The target is an electron transfer flavoprotein domain-containing protein from Propionispora.

Target sequence: MAGIWIFSEKVEIAKRLITLGTELRQALGQPLRVFCFEAKTGLEYIDCGADEGMILREYLGYTVSYSQSIIQLALREEPAVILLDDTLRGRDLAMALAVRLPMRLVHDALQAGFDGKDLLVKRKVDGGGMVLTGRQSLPAIITLAVDAYPAAADTERAGRLIHMPLNSGGRTPLMLPGLMLGVLSDE

Starting binder sequence: MATKKEVVDAIIEQLLDYEKNFIKNSDSELSKKSMKKLLKISYKKFKKAAEKEYKELKKELNE

Structure prediction before any mutation:
Amino acid sequence: MAGIWIFSEKVEIAKRLITLGTELRQALGQPLRVFCFEAKTGLEYIDCGADEGMILREYLGYTVSYSQSIIQLALREEPAVILLDDTLRGRDLAMALAVRLPMRLVHDALQAGFDGKDLLVKRKVDGGGMVLTGRQSLPAIITLAVDAYPAAADTERAGRLIHMPLNSGGRTPLMLPGLMLGVLSDE
Amino acid sequence: MATKKEVVDAIIEQLLDYEKNFIKNSDSELSKKSMKKLLKISYKKFKKAAEKEYKELKKELNE
Repeated sequence: MAGIWIFSEKVEIAKRLITLGTELRQALGQPLRVFCFEAKTGLEYIDCGADEGMILREYLGYTVSYSQSIIQLALREEPAVILLDDTLRGRDLAMALAVRLPMRLVHDALQAGFDGKDLLVKRKVDGGGMVLTGRQSLPAIITLAVDAYPAAADTERAGRLIHMPLNSGGRTPLMLPGLMLGVLSDE
Repeated sequence: MATKKEVVDAIIEQLLDYEKNFIKNSDSELSKKSMKKLLKISYKKFKKAAEKEYKELKKELNE
């Protein structure tokens, strides 16, 4: 398990996620990677504290959705944390990852930390204004409220801009206990 | 072979299990009534997501 990964379609939200990501990098001692759609944005994320700006790209001759690209990469690299926003798109991505990856979903987080063993995640529970703080083992997918953290400010950290590795576009098995994955009935 | 219902139900059960485990390991104790209410809300959200993920999986397997 290595790495703390961040994705958001909105640059301003990604910079807010970087604030938490930087705290988790310090606590976990693992590199912070932020996905981006273009090099310019990746450089902005590096300036805000990312160790790596990873450029999403199309598969050779075809457009591959970035969700599939992130899933395939995570199956290979096994990140400790994937941090997403709680917009509609961020929630959709988190569900797609949670179904396809051996990672636990902790949604609607207000705050997260690491105590050397587990994540400690603060969540607002609907219907009563109750806030819970619970423990979650790694690896985990977290969706974070978009206003939970301020946007990260520019830093003097060094980082690198990298392209997402090419993949073969292979199938992604479901992580569902007790089912024959990869085969569905035609109905 | 897995049917649509089996896949969707399995996804929902897995996501609900994550929710239950988080609450179990939290600093607050919810009443059974409050837990049932929270899980009912989560079920609706997870069902919608699971149906969407089933469609994506089916699309991938047909390629």

All structures and binding outcomes here are computed predictions, not measurements.

The first variant makes the swaps E19S and E53K in the starting binder, our template. Glu19 hydrogen-bonds to target His107 and forms a salt bridge with Arg123, while Glu53 rests on target Ala96 and pairs with Arg100. Introduce both and what you get is a large predicted decline in binding. No reliable bound arrangement emerges, plausibly because serine loses a charge pairing and lysine brings positive charge toward an arginine.

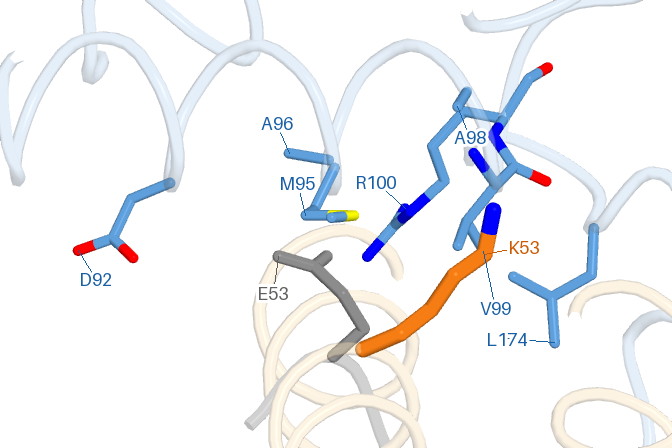
E53K laid onto the template's pose near target Ala96 and Arg100, with the old side chain gray, the new one orange and target residues blue. Throughout, dashed lines are the polar contacts of just the one model drawn; the discussion ignores those that don't recur across predictions.

F46M comes with Y54E. In the binder's second helix, Phe46 lies against target Met95 and His107, and Tyr54 grazes target Leu184 and Ser185. Binding is expected to decrease relative to the template. Neither replacement keeps a steady contact. The lost Phe46 packing is a likely cause, though the swaps are not separated.

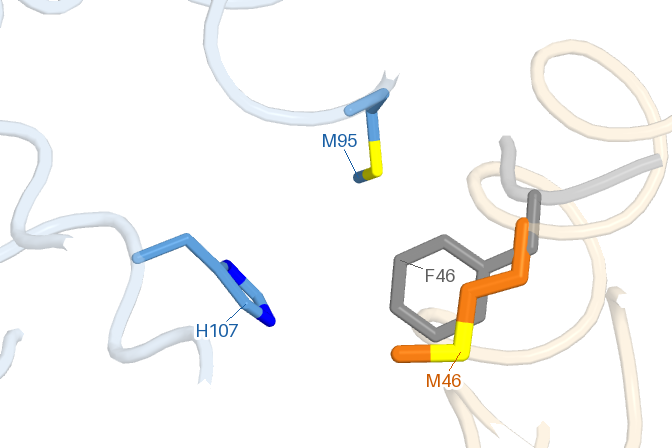
F46M beside target Met95 and His107.

A2S alters a loop residue whose backbone hydrogen-bonds to that of target Ser185. Under this swap, predicted affinity does not move. Serine keeps the bond, which needs no particular side chain.

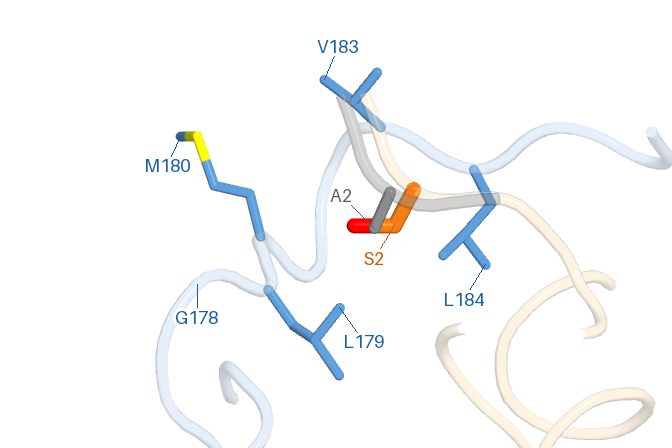
A2S near target Leu179, Met180 and Leu184.

E63Q changes the binder's last residue, which only brushes target Arg171. Should it be adopted, the target is predicted to be held about equally tightly. Glutamine finds no lasting partner, suggesting that this end contributes little.

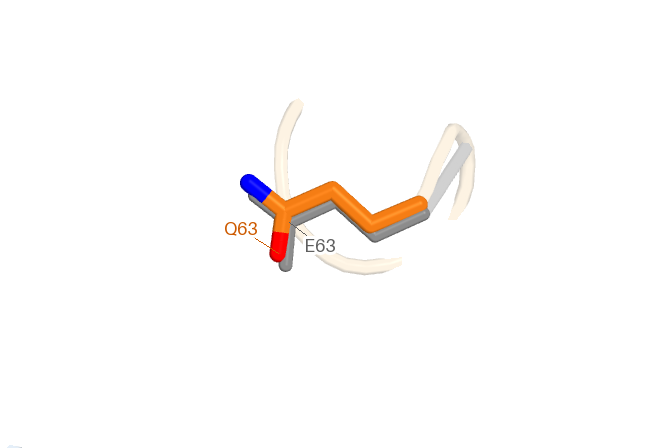
E63Q, with no target residue close enough to draw.

K37Y replaces a second-helix lysine that has no regular target contact. Our model estimates that binding is essentially unchanged. Tyrosine packs against target Asp126 and hydrogen-bonds to it, so a new contact need not bring a gain. Like the other neutral swaps, it is not carried forward.

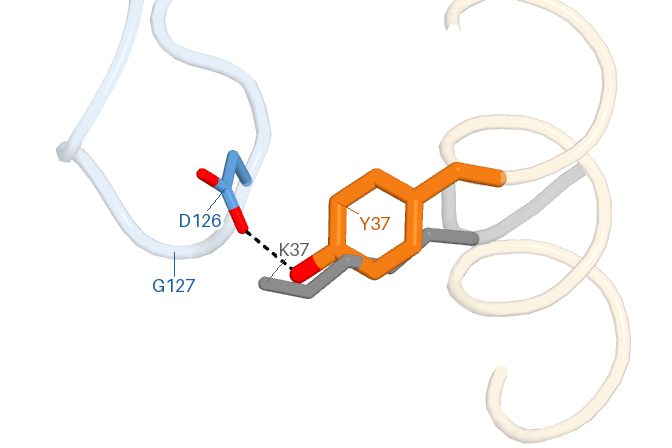
K37Y beside target Asp126 and Gly127.

I11G is paired with E60L. Ile11, in the first helix, nestles against target Val99 and Leu176, while Glu60 bonds with target Gln68 and Arg100. Make these swaps and the prediction is a decline in binding. Gly11 merely skims target Pro177, and Leu60 touches Gln68 without the polar bonds. Glycine removes hydrophobic packing and tends to destabilize helices, which may explain the loss, but Leu60 could contribute.

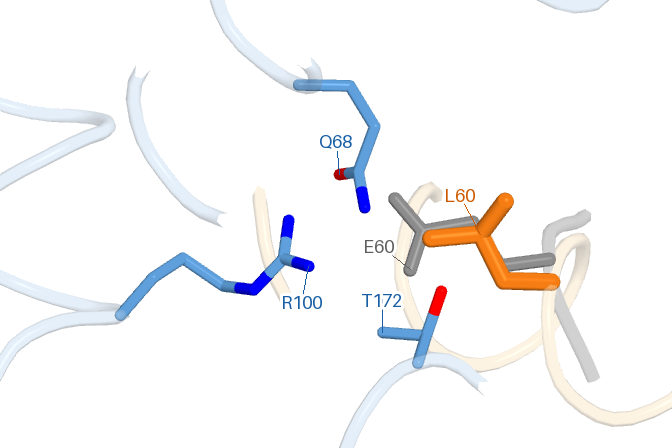
E60L near target Gln68, Arg100 and Thr172.

Y18D and L57I change a tyrosine lying on target Arg104 and Leu105 and a leucine touching target Leu174 and Leu184. Binding is expected to stay level with the template. Asp18 pairs with Arg104 and hydrogen-bonds to the Leu105 backbone, and binder Asp17 also engages Arg104. Ile57 keeps only the Leu174 contact. The new polar bonds may offset the lost packing.

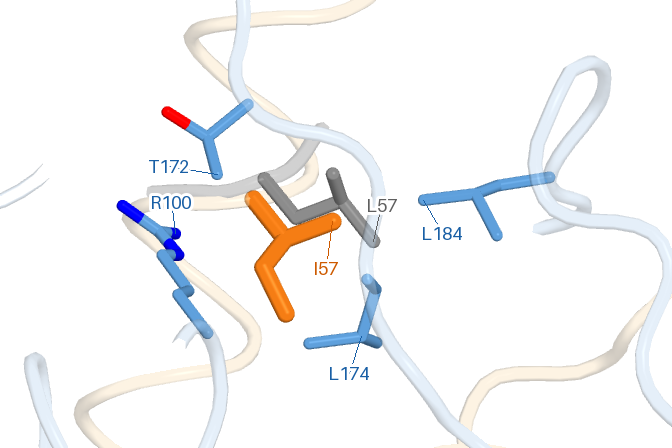
L57I near target Leu174 and Leu184.

E19Y and E53Q replace the glutamates that pair with target Arg123 and Arg100, respectively. Under these swaps, predicted affinity falls steeply. The model cannot place the binder with confidence. Both replacements can hydrogen-bond but are uncharged, which suggests that negative charge matters at one or both sites.

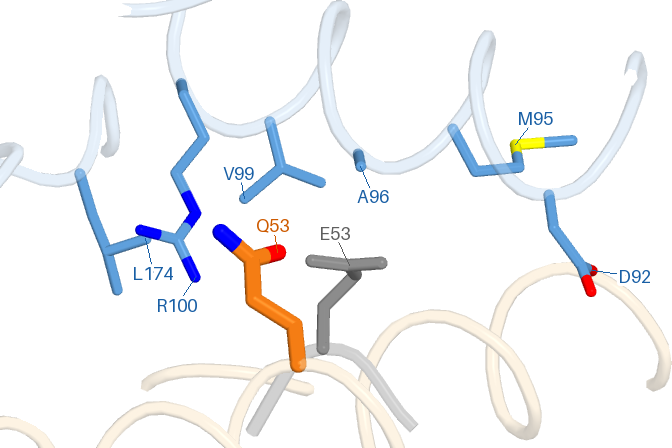
E53Q laid onto the template's pose near target Ala96, Val99 and Arg100.

K58Y alters a second-helix lysine at the fringe of target Leu184 and Asp186. Should it be adopted, the modelled grip on the target stays about the same. The ring packs against both, and binder Tyr54 gains a hydrogen bond to the target's Ser185 backbone. Extra contact at this edge apparently counts for little.

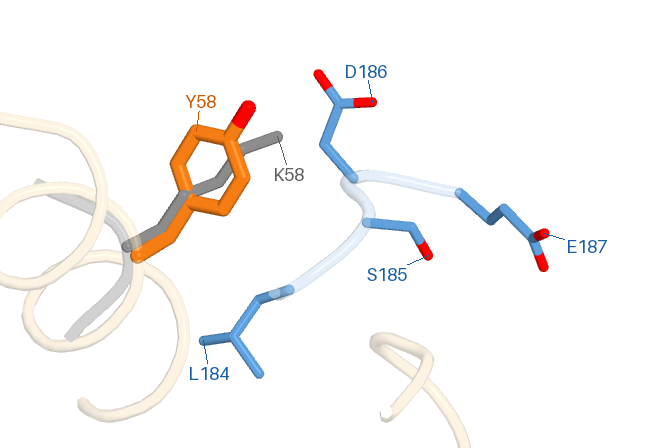
K58Y beside target Leu184, Ser185 and Asp186.

E19D shortens the side chain that binds target His107 and Arg123, while L61H replaces a leucine resting on target Leu184. Our model estimates no real change in binding. Asp19 keeps both the hydrogen bond and the salt bridge, and His61 still meets Leu184. Charge seems more important than length at position 19.

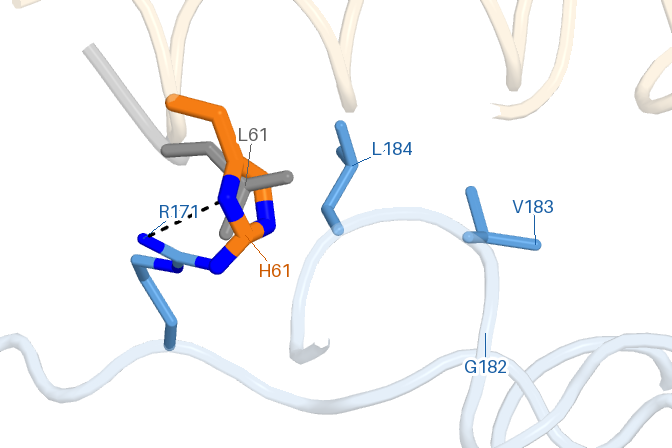
L61H near target Arg171 and Leu184.

E19K reverses the charge facing target Arg123, and D27I changes a loop residue that packs on target Thr133 and hydrogen-bonds to its backbone. Introduce the pair and predicted binding drops sharply. No dependable complex is found. Repulsion between Lys19 and Arg123 would fit the earlier results at position 19, although Ile27 may share responsibility.

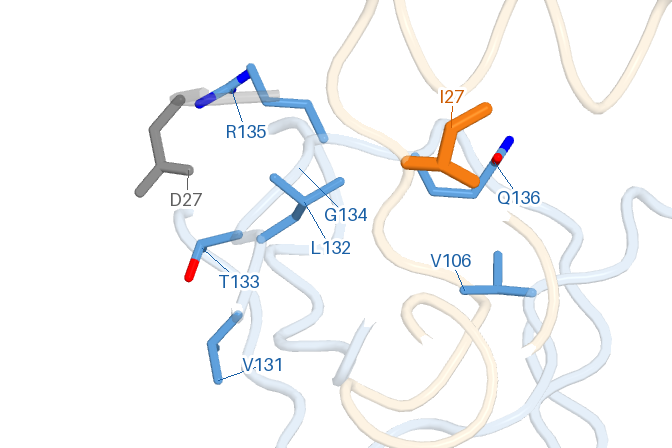
D27I laid onto the template's pose near target Leu132, Thr133 and Gly134.

I23V trims a first-helix residue that leans on target Leu132. Binding is expected to remain level with the template. Valine hardly reaches the leucine, so this contact appears dispensable.

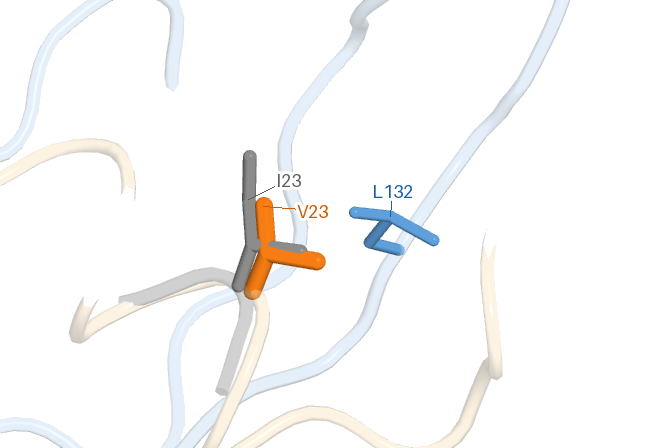
I23V beside target Leu132.

E6F accompanies F22M. Glu6 just reaches target Leu179, whereas Phe22 sits among Val106, Val121, Arg123 and Gly134 on the target's strands. Under these swaps, predicted affinity moves far downward. Phe6 packs against Leu179. Met22 keeps Val106 and Arg123 and adds Gln136, but loses Val121 and Gly134, and binder Asn25 loses its backbone bond to target Arg135. A flexible methionine probably fills this site less well than a ring, though F22M is not tested alone.

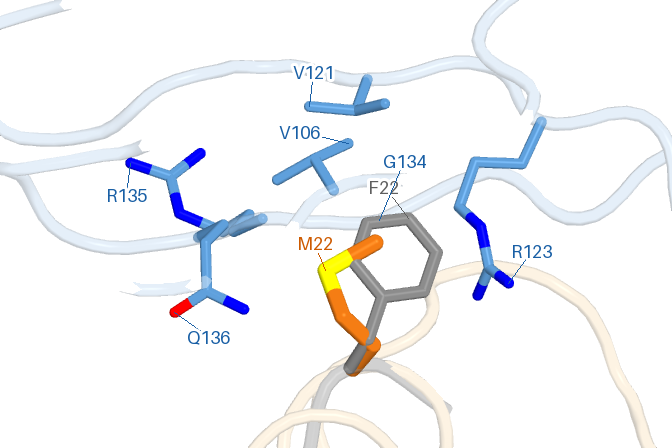
F22M among target Val106, Val121, Arg123 and Gln136.

A49Y enlarges a second-helix alanine that touches target Met95. Should it be adopted, the target is predicted to be held more tightly. Tyrosine spreads across Asp92, Met95 and Ala96 on the target's helix, likely covering surface that alanine leaves open. Nearby contacts rearrange too: binder Leu15 takes over target Val99 from Ile11, and binder Tyr18 reaches target Ala98. This variant becomes the template.

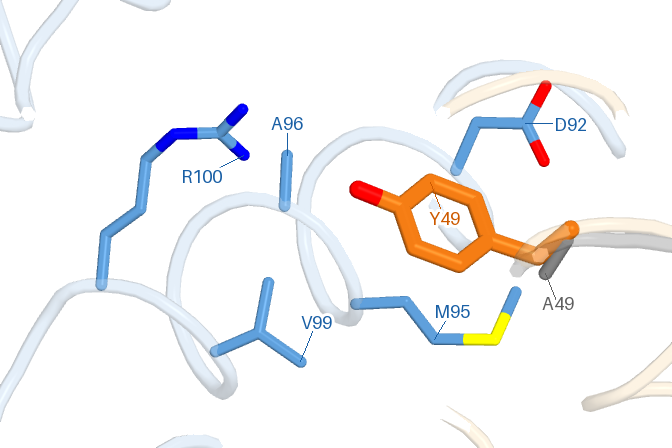
A49Y against target Asp92, Met95 and Ala96.

E53Q now appears alone. In this template, Glu53 forms salt bridges with target Arg100 and Arg171 and touches Leu174. Our model estimates that the swap diminishes binding. Glutamine hydrogen-bonds to Arg100 and packs on target Ala96 and Val99, but the salt bridges are gone. Since the two side chains are similar in size, the lost charge is the likely cause, and Glu53 stays.

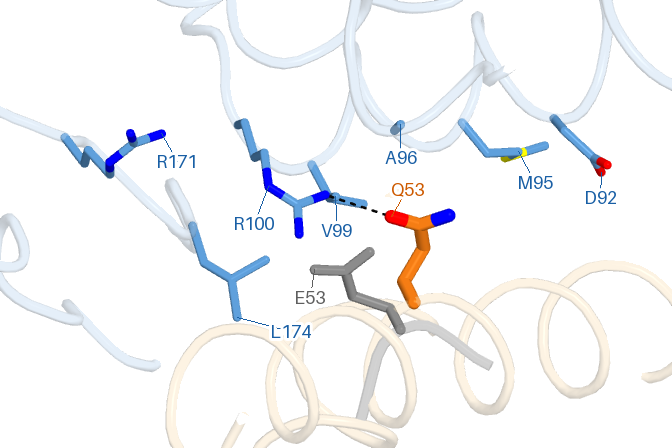
E53Q near target Val99, Arg100 and Arg171.

S26V comes with L61Q. Ser26, in the binder's connecting loop, lightly touches target Leu132, Thr133 and Gly134, and Leu61 rests on target Leu184. Introduce these and what you get is a predicted improvement in binding. Val26 packs against Leu132, a good hydrophobic match, while Gln61 stays on Leu184 and adds a hydrogen bond to its backbone. Either could account for the gain, and both enter the template.

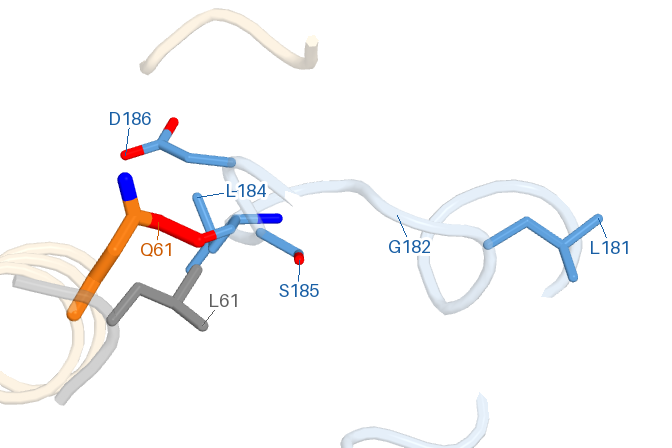
L61Q beside target Gly182, Leu184 and Ser185.

K45E and E60R reverse two charges in the second helix. Lys45 pairs with target Asp108 but lies close to the like-charged Arg91, and Glu60 now pairs with target Arg171. Binding is expected to increase relative to the template. Glu45 forms a salt bridge with Arg91 and packs on target Met95, while Arg60 lies against Arg171 despite their shared charge. Turning repulsion into attraction at position 45 is the likelier source of the gain, as the contacts of Arg60 offer no clear explanation. Both swaps are kept.

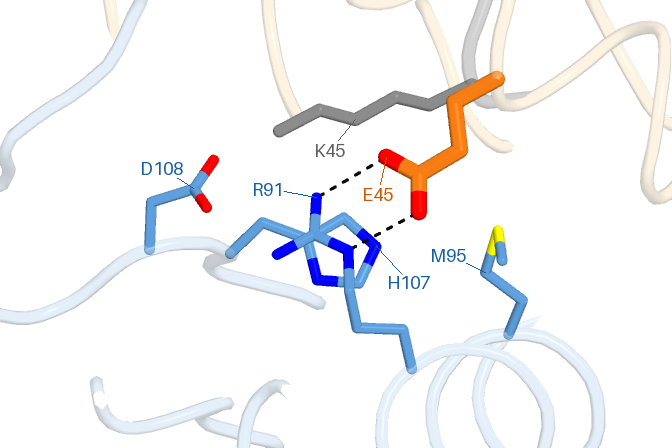
K45E near target Arg91, Met95 and Asp108.

A10N and V26Y replace small nonpolar residues that touch target Leu176 and Leu132, respectively. Under these swaps, predicted affinity moves downward. Asn10 contacts target Leu176 and Leu179, placing a polar group against leucines, while Tyr26 leaves Leu132 for Thr133, perhaps because it is too bulky. Either mismatch could be responsible, and the template stands.

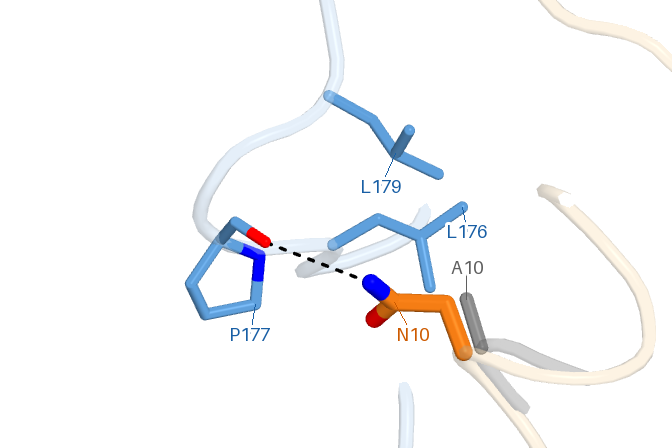
A10N near target Leu176, Pro177 and Leu179.

The best design carries S26V, K45E, A49Y, E60R and L61Q. It has a confidently modelled interface and is predicted to bind far better than the starting binder.

Final binder sequence: MATKKEVVDAIIEQLLDYEKNFIKNVDSELSKKSMKKLLKISYKEFKKYAEKEYKELKKRQNE

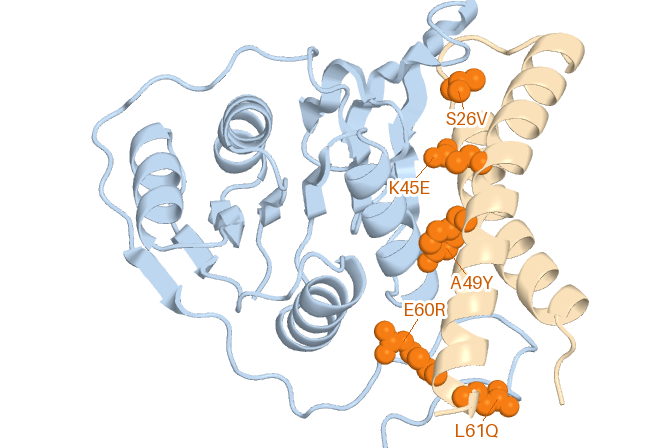
The final complex, with the target pale blue, the binder pale orange and side chains that differ from the start as orange spheres.

For this target, the predictions favor acidic side chains facing its arginines: glutamate or aspartate at binder position 19 for Arg123, Glu53 for Arg100 and probably Glu45 for Arg91. They also favor aromatic rings, with binder Phe22 on the target's strands around Val106 and Val121, and Phe46 and Tyr49 around target Met95. Only Tyr49 and Glu53 are supported by single swaps, so the other preferences are inferred from pairs.

Around these anchors, the models favor nonpolar packing from binder Ala10 and Ile11 on target Leu176, and a compact valine at 26 on target Leu132. Gln61 offers a hydrogen bond to the target's Leu184 backbone, while changes at binder positions 2, 23, 37, 58 and 63 make little predicted difference. The swaps to avoid, on this evidence, are those that remove or reverse the negative charge at 19 or 53, trade the rings at 22 or 46 for methionine, strip position 11 to glycine, or combine a polar residue at 10 with a bulky one at 26.